Editing a nanobody against ribosomal protein uS17

The target is the bacterial small ribosomal subunit protein uS17.

Target sequence: MANEQQTQKTQRGRRKERIGVVVSNKMDKTITVAVERLVKHPLYGKYIKRTTKLMAHDEHNEANEGDVVRIMETRPLSKHKRWRLVEIIERAKKIQREETP

Starting nanobody, numbered sequentially along the chain: QVQLQESGGGLVQPGGSLRLSCAASGFTIEDYWMSWVRQAPGEGREWVSSILPLTGAAYYADSVKGRFTIARDNVKNTLYLLMDSLKSDDTAVYYCARFSMDERRFSWGQGTQVTVSS

Computed backbone of the complex, before any changes:
């Protein structure tokens, strides 16, 4: 009960969070995250599944393709970048720490 | 109880094709983010592909785009990786992985060896 209210608190008029998979990190300090959601069809009322790609800020270039991440809504950093990386939940690959370019 | 069992690996010539299977038990494959990850000898694991649970949308590493296809058969509860136009660089052990939000981690299979040799 309390945990649900704390989660709802961050959504009301405030910053939203999304969880998804990183599908690109080619741009400096920017990742593209694929996010799924259920949206209610405006005409039929049935839920349909949608995938959308969100651009998020990754200040330290720490997320890699395939990682599962949490991103949070932020003030617009550019016209299309309105999210920032909050957490890498789990990495899809082990970073080769001994082989830094 | 959660088990992932890969199969379908083998020796193949460059330019050849192979289909990997990952039989899942203890969970419904359609409900989870599923991935293929590979590990070449002496290297770390490299993400290959993911399929998302709700939409079935598929994503691929640049190194395999246009050559590999991730798919699932929800009746057989099995994940596939269809590999075409194989190259020597594709030689690796291929792992099937399930991401669980409750556990906040991937669960891995035992892997299946793919060897592409001339």
């Amino acid at each position: 009960m309390a945990n649900e209210q704390q989660t709802q608190k961050t959504q009301r008029g405030r910053r939203k969070e999304r969880i998804g998979v990183v599908v690109s990190n080619k741009m400096d300090k920017t990742i593209t995250v694929a996010v799924e959601r259920l949206v209610k069809h405006p005409l039929y009322g049935k839920y349909i599944k949608r995938t959308t790609k969100l651009m998020a800020h990754d200040e330290h270039n720490e997320a890699n393709e395939g990682d599962v991440v949490r991103i949070m809504e932020t003030r617009p950093l550019s016209k299309h970048k309105r999210w920032r990386l909050v957490e890498i939940i789990e990495r899809a690959k082990k970073i080769q720490r001994e082989e830094t370019p | 109880q959660v088990q992932l069992q890969e199969s379908g690996g083998g020796l193949v010539q460059p330019g050849g094709s192979l289909r990997l299977s990952c039989a899942a038990s203890g969970f419904t494959i359609e409900d989870y983010w599923m991935s293929w990850v590979r590990q070449a000898p002496g290297e770390g694991r490299e993400w290959v592909s993911s399929i998302l649970p709700l939409t079935g949308a598929a994503y691929y590493a640049d190194s395999v785009k246009g050559r590999f296809t991730i798919a699932r058969d929800n009746v057989k509860n099995t994940l596939y990786l269809l590999m075409d136009s194989l190259k020597s660089d594709d030689t690796a052990v291929y792992y099937c992985a399930r991401f669980s939000m409750d556990e906040r981690r991937f669960s891995w299979g035992q892997g299946t060896q793919v060897t592409v040799s001339s």

All structures and binding effects here are model predictions, and experiments might show something different.

1. We begin with M101I and F106R in CDR3, and predicted binding is weaker. In the parent, our best design so far, Met101 lies against target Ile19 and Ile89, while Phe106 covers target Val68 and Glu90 through Ala92. The variant cannot be placed reliably on the target, and we cannot separate the two edits.

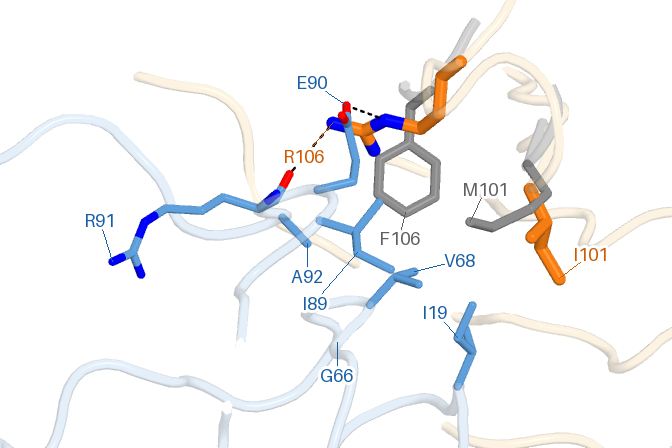
M101I and F106R, with old side chains gray and new ones orange, beside target residues in blue, including Ile19, Val68 and Ile89. These views use one predicted model apiece and draw its polar contacts as dashes; the text counts only contacts that most of the models share.

2. Next come I29L in CDR1 and Y59F in CDR2, and predicted affinity is higher. Position 29 has no lasting contact with the target before or after. Phe59 keeps the tyrosine's contacts with target Val23, Ala34 and Lys53 and adds Thr51. Shedding the hydroxyl may suit this partly nonpolar patch, though either edit could be responsible. Both carry forward.

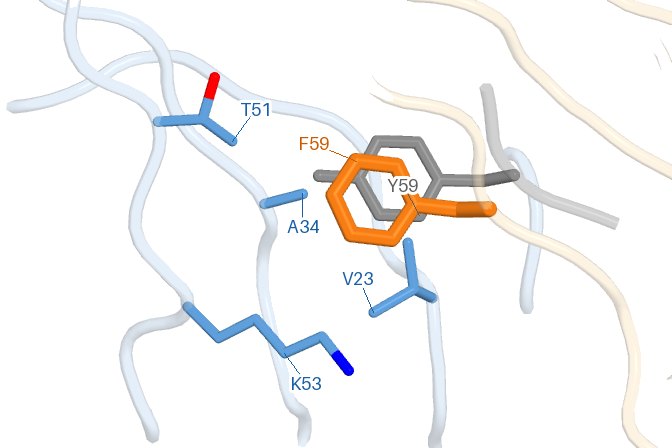
Y59F beside target Val23, Ala34, Thr51 and Lys53.

3. With T55N in CDR2, the variant underperforms in silico. Thr55 hydrogen-bonds to target Glu36 and Thr51, has a backbone bond to Glu36, and rests against Lys49 and Arg50. Asparagine merely grazes Lys49, and the binder's neighboring Leu54 loses its backbone bonds to Glu36 and Lys49. Polarity alone seems insufficient to seat this loop.

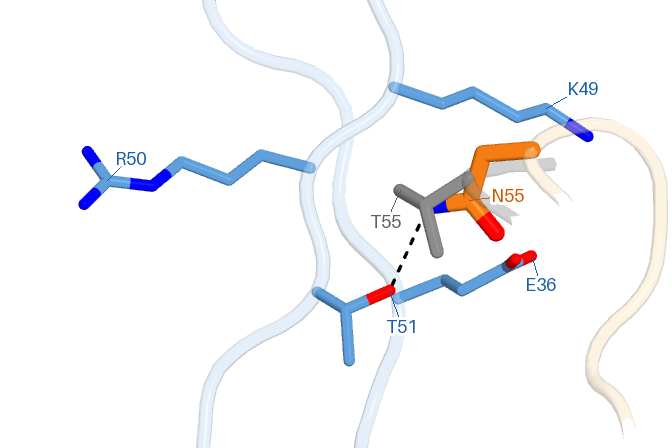
T55N with target Glu36, Lys49, Arg50 and Thr51.

4. A57Y, also in CDR2, lowers predicted affinity. Both alanine and tyrosine touch target Thr51, so the much larger ring finds no new partner. The contacts do not explain the loss.

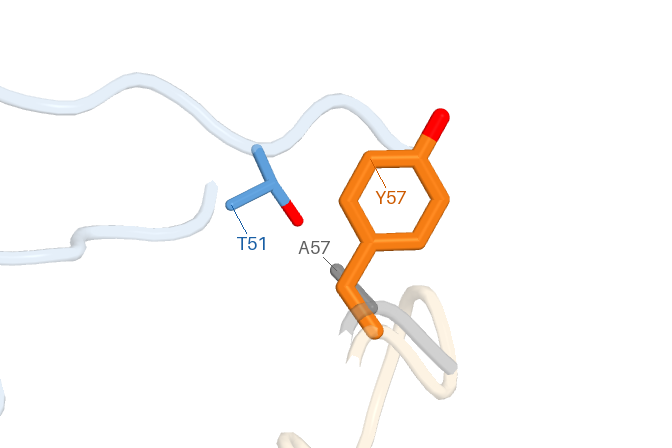
A57Y next to target Thr51.

5. Back at position 55, T55S gives weaker predicted binding. Serine preserves the hydrogen bonds to target Glu36 and Thr51, but loses threonine's close fit against those residues, Lys49 and Arg50. The two side chains differ by just a methyl group, which suggests that filling this space matters alongside hydrogen bonding.

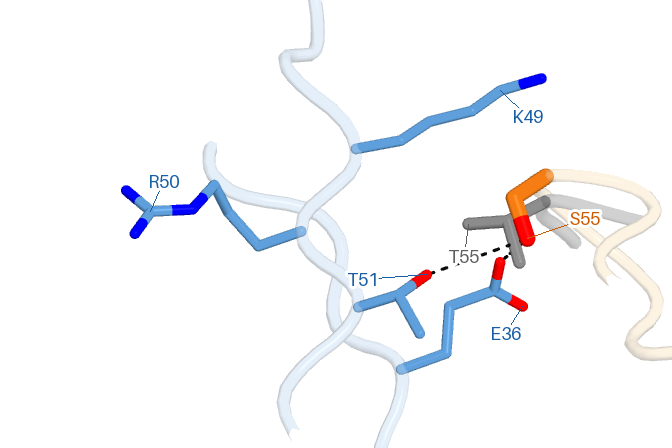
T55S among target Glu36, Lys49, Arg50 and Thr51.

6. The CDR2 pair L52I and L54N underperforms the parent in silico. Ile52 meets target Glu36 as leucine does. Leu54 nestles against target Glu36, Leu38 and Lys49, whereas Asn54 only brushes Glu36 and Lys49 and loses the backbone bonds to them. Binder Thr55 also gives up its backbone bond to Glu36. The contacts point toward position 54, although the edits are not isolated.

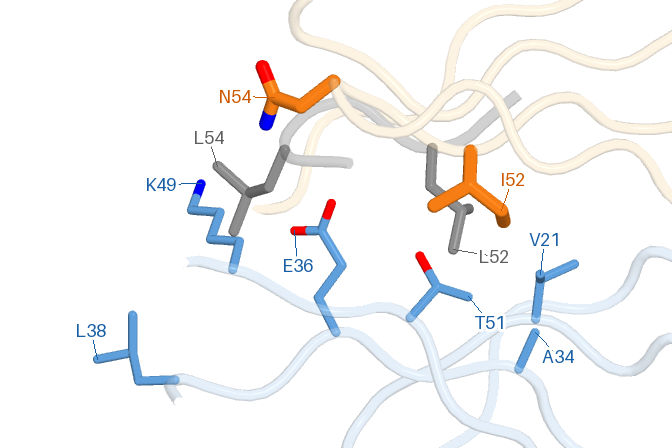
L52I and L54N near target Glu36, Leu38 and Lys49.

7. Now L54N comes with R104Y in CDR3, and predicted binding is much weaker. In the parent, Arg104 forms a salt bridge with target Glu87 and leans on Ile89. Tyrosine cannot supply that charge, which may compound the loss of Leu54. Without a dependable model of this complex, that remains an inference.

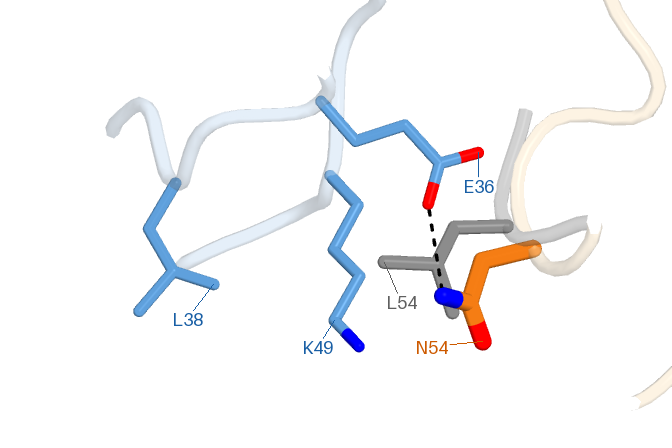
L54N beside target Glu36, Leu38 and Lys49.

8. F59Y and F106Y each add a hydroxyl, and predicted affinity is lower. Both rings keep their partners, and Tyr106 even gains a hydrogen bond to the backbone of target Gly66. The contacts leave the decline unexplained, though pulling hydroxyls out of water may cost more than the new bond repays.

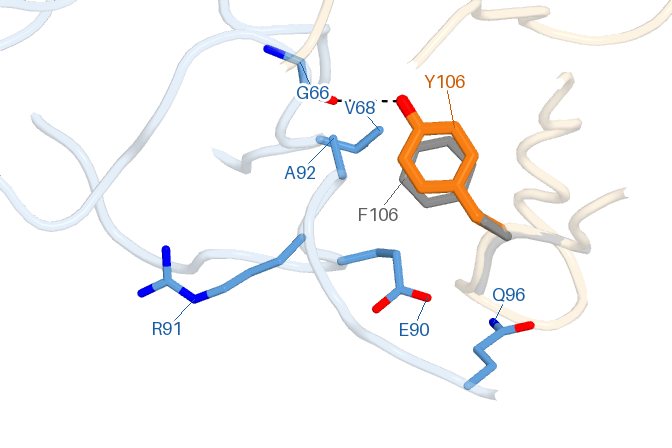
F106Y with target Gly66, Val68 and Glu90 through Ala92.

9. Taken alone, F106R underperforms by a wide margin in silico. Arginine makes a salt bridge with target Glu90 and a hydrogen bond to the backbone of Arg91. In exchange, it surrenders the ring's packing against Val68, Arg91 and Ala92, along with the backbone bond to Glu90. Those new polar contacts appear to be a poor trade for a broad nonpolar face.

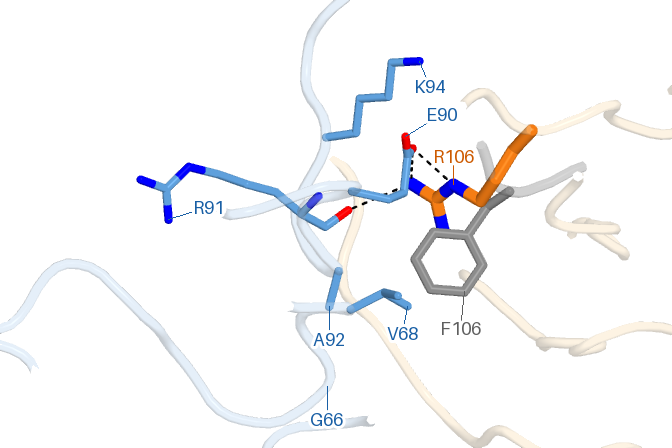
F106R near target Val68, Glu90, Arg91 and Ala92.

10. What about F106M? Predicted binding is weaker. Methionine is hydrophobic, but of phenylalanine's partners it retains only target Glu90, and without the backbone bond. A flexible chain apparently cannot cover this surface as a flat ring does.

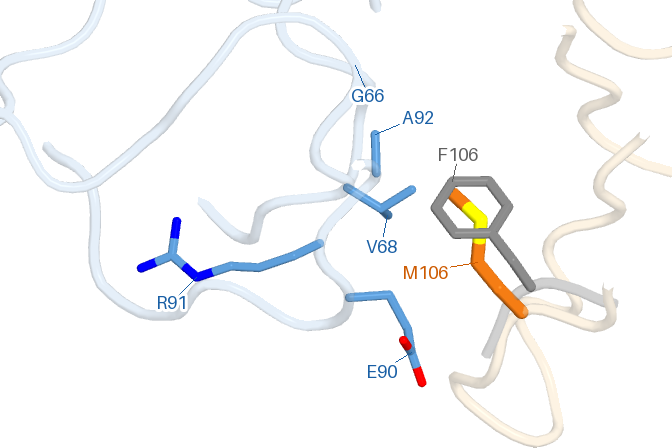
F106M beside target Val68, Glu90, Arg91 and Ala92.

11. With F99W and R105L in CDR3, predicted affinity is far lower. Phe99 sits against target Val68, Ile89 and Glu90, while Arg105 hardly reaches Glu90. Tryptophan may be too bulky, or the positive charge may matter, but the variant has no trustworthy bound arrangement to tell us.

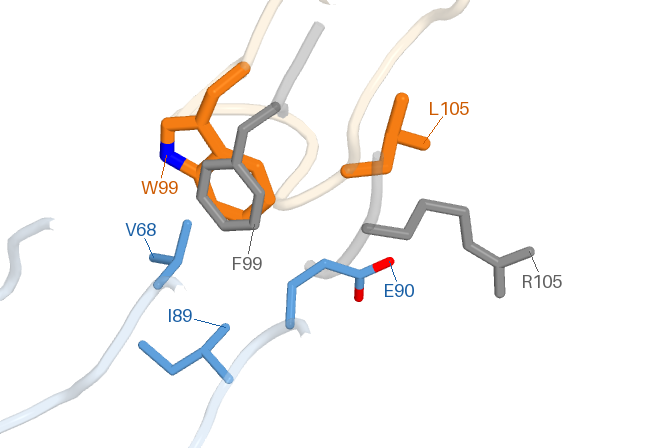
F99W and R105L with target Val68, Ile89 and Glu90.

12. Combining W33M in CDR1 with F99Y gives a variant that outperforms the parent in silico. Trp33 contacts target Ile19, Gly20 and Val68, whereas the slimmer Met33 settles on Val21. Tyr99 keeps target Val68 and Glu90 but loses Ile89. These contacts offer no obvious reason for the gain, and this comparison cannot assign credit. The variant becomes the parent.

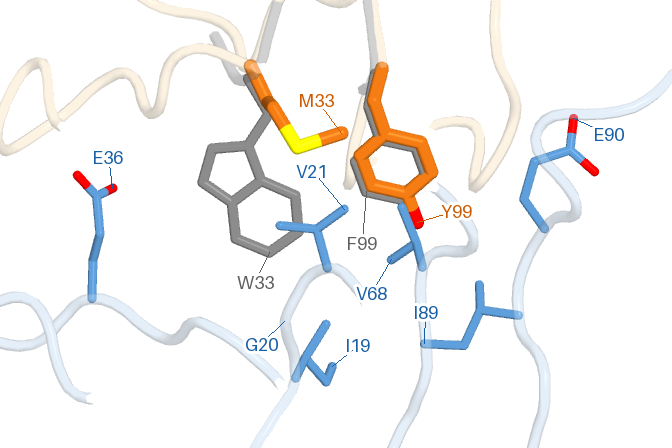
W33M and F99Y near target Ile19, Val21, Val68, Ile89 and Glu90.

13. P53V and A57K, both in CDR2, make predicted binding much weaker. Pro53 only skims target Glu36, and Ala57 rests on target Thr51. Removing proline may loosen the loop, and lysine brings length and charge to a stretch of target already rich in positive residues. Both ideas are tentative, since the variant's placement is uncertain.

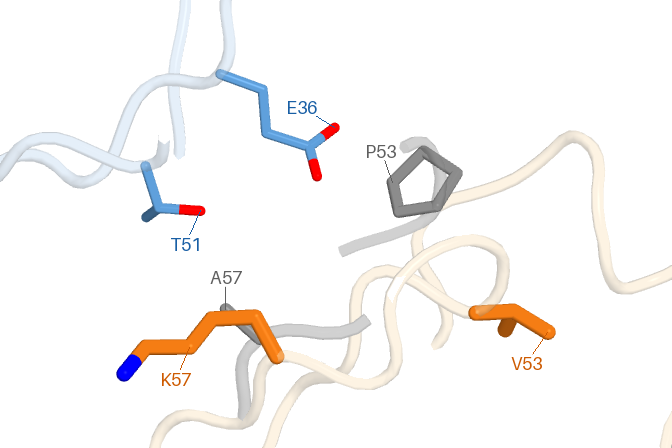
P53V and A57K, overlaid on the parent's pose, with target Glu36 and Thr51.

14. Y99F restores phenylalanine, and predicted affinity is higher. The ring regains target Ile89, as does binder Met101, suggesting that this nonpolar patch is better matched without the hydroxyl. We keep the edit. This parent differs from variant 2 only by W33M, so we can now credit Met33 with a predicted benefit of its own.

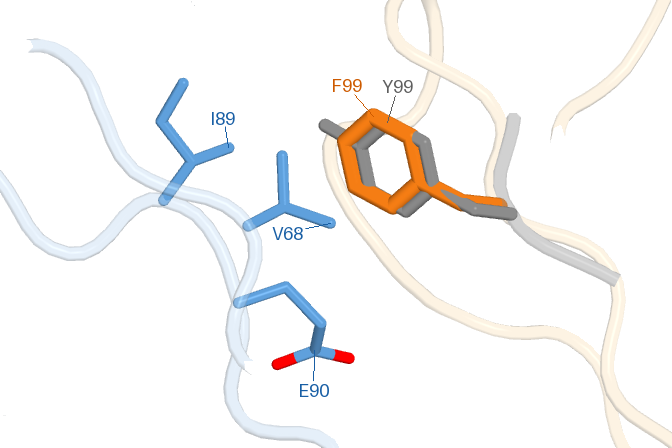
Y99F beside target Val68, Ile89 and Glu90.

15. After P53N, predicted binding is essentially unchanged. Asparagine, like proline, scarcely meets target Glu36. Elsewhere, binder Leu54, Thr55 and Asp62 gain packing against target Arg37, Thr51 and Lys26, respectively, with no clear payoff. Proline seems dispensable here, but the parent stays as it is.

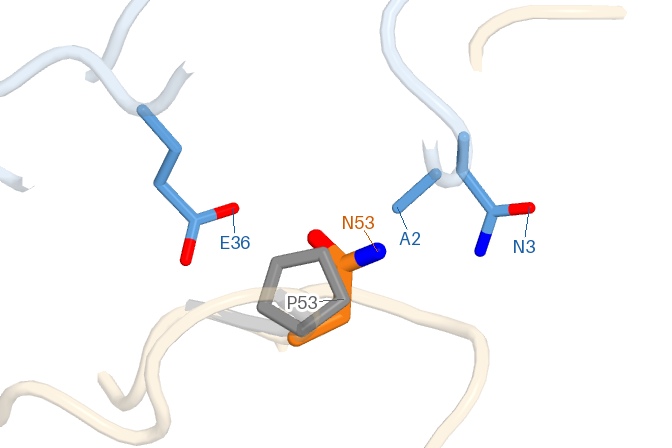
P53N with target Ala2, Asn3 and Glu36.

16. For T55R together with F59Y, predicted affinity is far lower. Tyr59 keeps the same partners. Arg55 bonds to the backbone of target Lys49, but abandons Glu36 and Thr51 and puts its positive charge near Arg50. Binder Leu52 and Leu54 lose hold of Glu36 too. Bulk and repulsion at position 55 are plausible causes, though the pairing leaves each edit's share open.

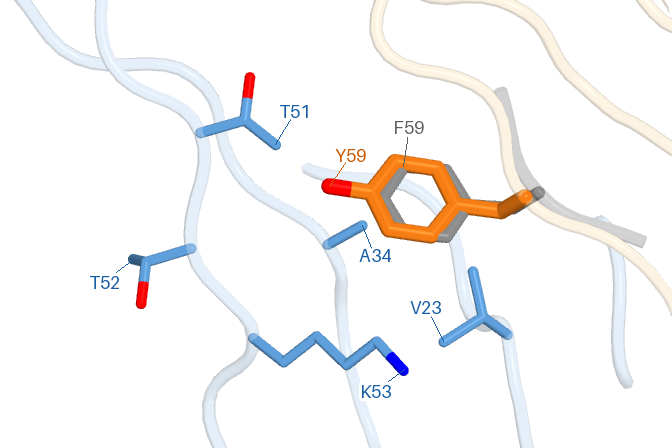
F59Y near target Val23, Ala34, Thr51 and Lys53.

17. Pairing L54F with F59Y yields a variant that underperforms in silico. Phe54 still touches target Lys49, but loses Glu36, Leu38 and leucine's backbone bonds, while Tyr59 loses target Thr51. Shape may matter at position 54 as well as hydrophobicity, although either edit could contribute.

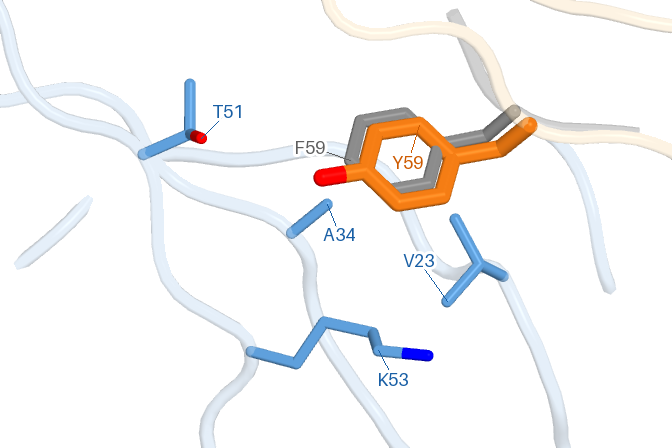
F59Y beside target Val23, Ala34, Thr51 and Lys53.

The best design overall is variant 14. It carries I29L, W33M and Y59F, and its predicted binding is much stronger than that of the starting nanobody, with a confidently modelled interface.

Final sequence: QVQLQESGGGLVQPGGSLRLSCAASGFTLEDYMMSWVRQAPGEGREWVSSILPLTGAAFYADSVKGRFTIARDNVKNTLYLLMDSLKSDDTAVYYCARFSMDERRFSWGQGTQVTVSS

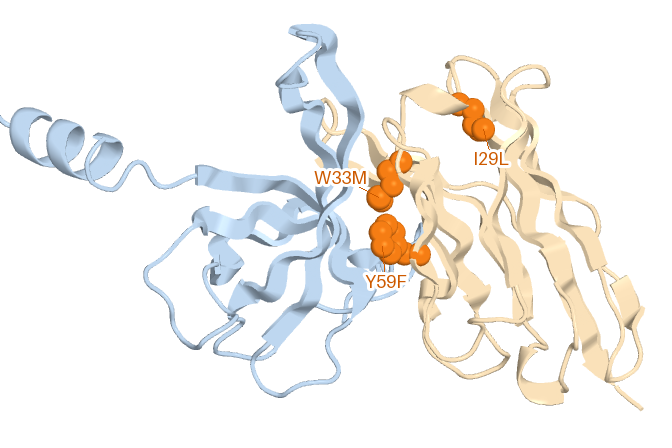
The final complex, with the target pale blue, the binder pale orange and side chains that differ from the start as orange spheres.

So what does uS17 want from a binder? In CDR2, the predictions favor Leu54 and Thr55, which combine close packing with hydrogen bonds around target Glu36, Lys49 and Thr51. Position 55 seems to need both a hydroxyl and a methyl group. Nearby, the models prefer a small alanine at 57 and lean toward phenylalanine at 59, though that position, like Leu29, is never edited alone.

Across the target's nonpolar strand residues, the predictions favor Met33 against Val21, Phe99 against Val68 and Ile89, and Phe106 reaching from Val68 to Ala92. The best design also retains Met101, the Arg104 salt bridge and framework contacts through Arg45, Trp47 and Trp108, whose individual contributions are untested.

The predictions argue against longer side chains at binder position 55, bulk at 57, a hydroxyl on the ring at 99, and a flexible or charged replacement at 106. At that last site, they favor preserving aromatic packing and the backbone hydrogen bond over trading them for a new salt bridge.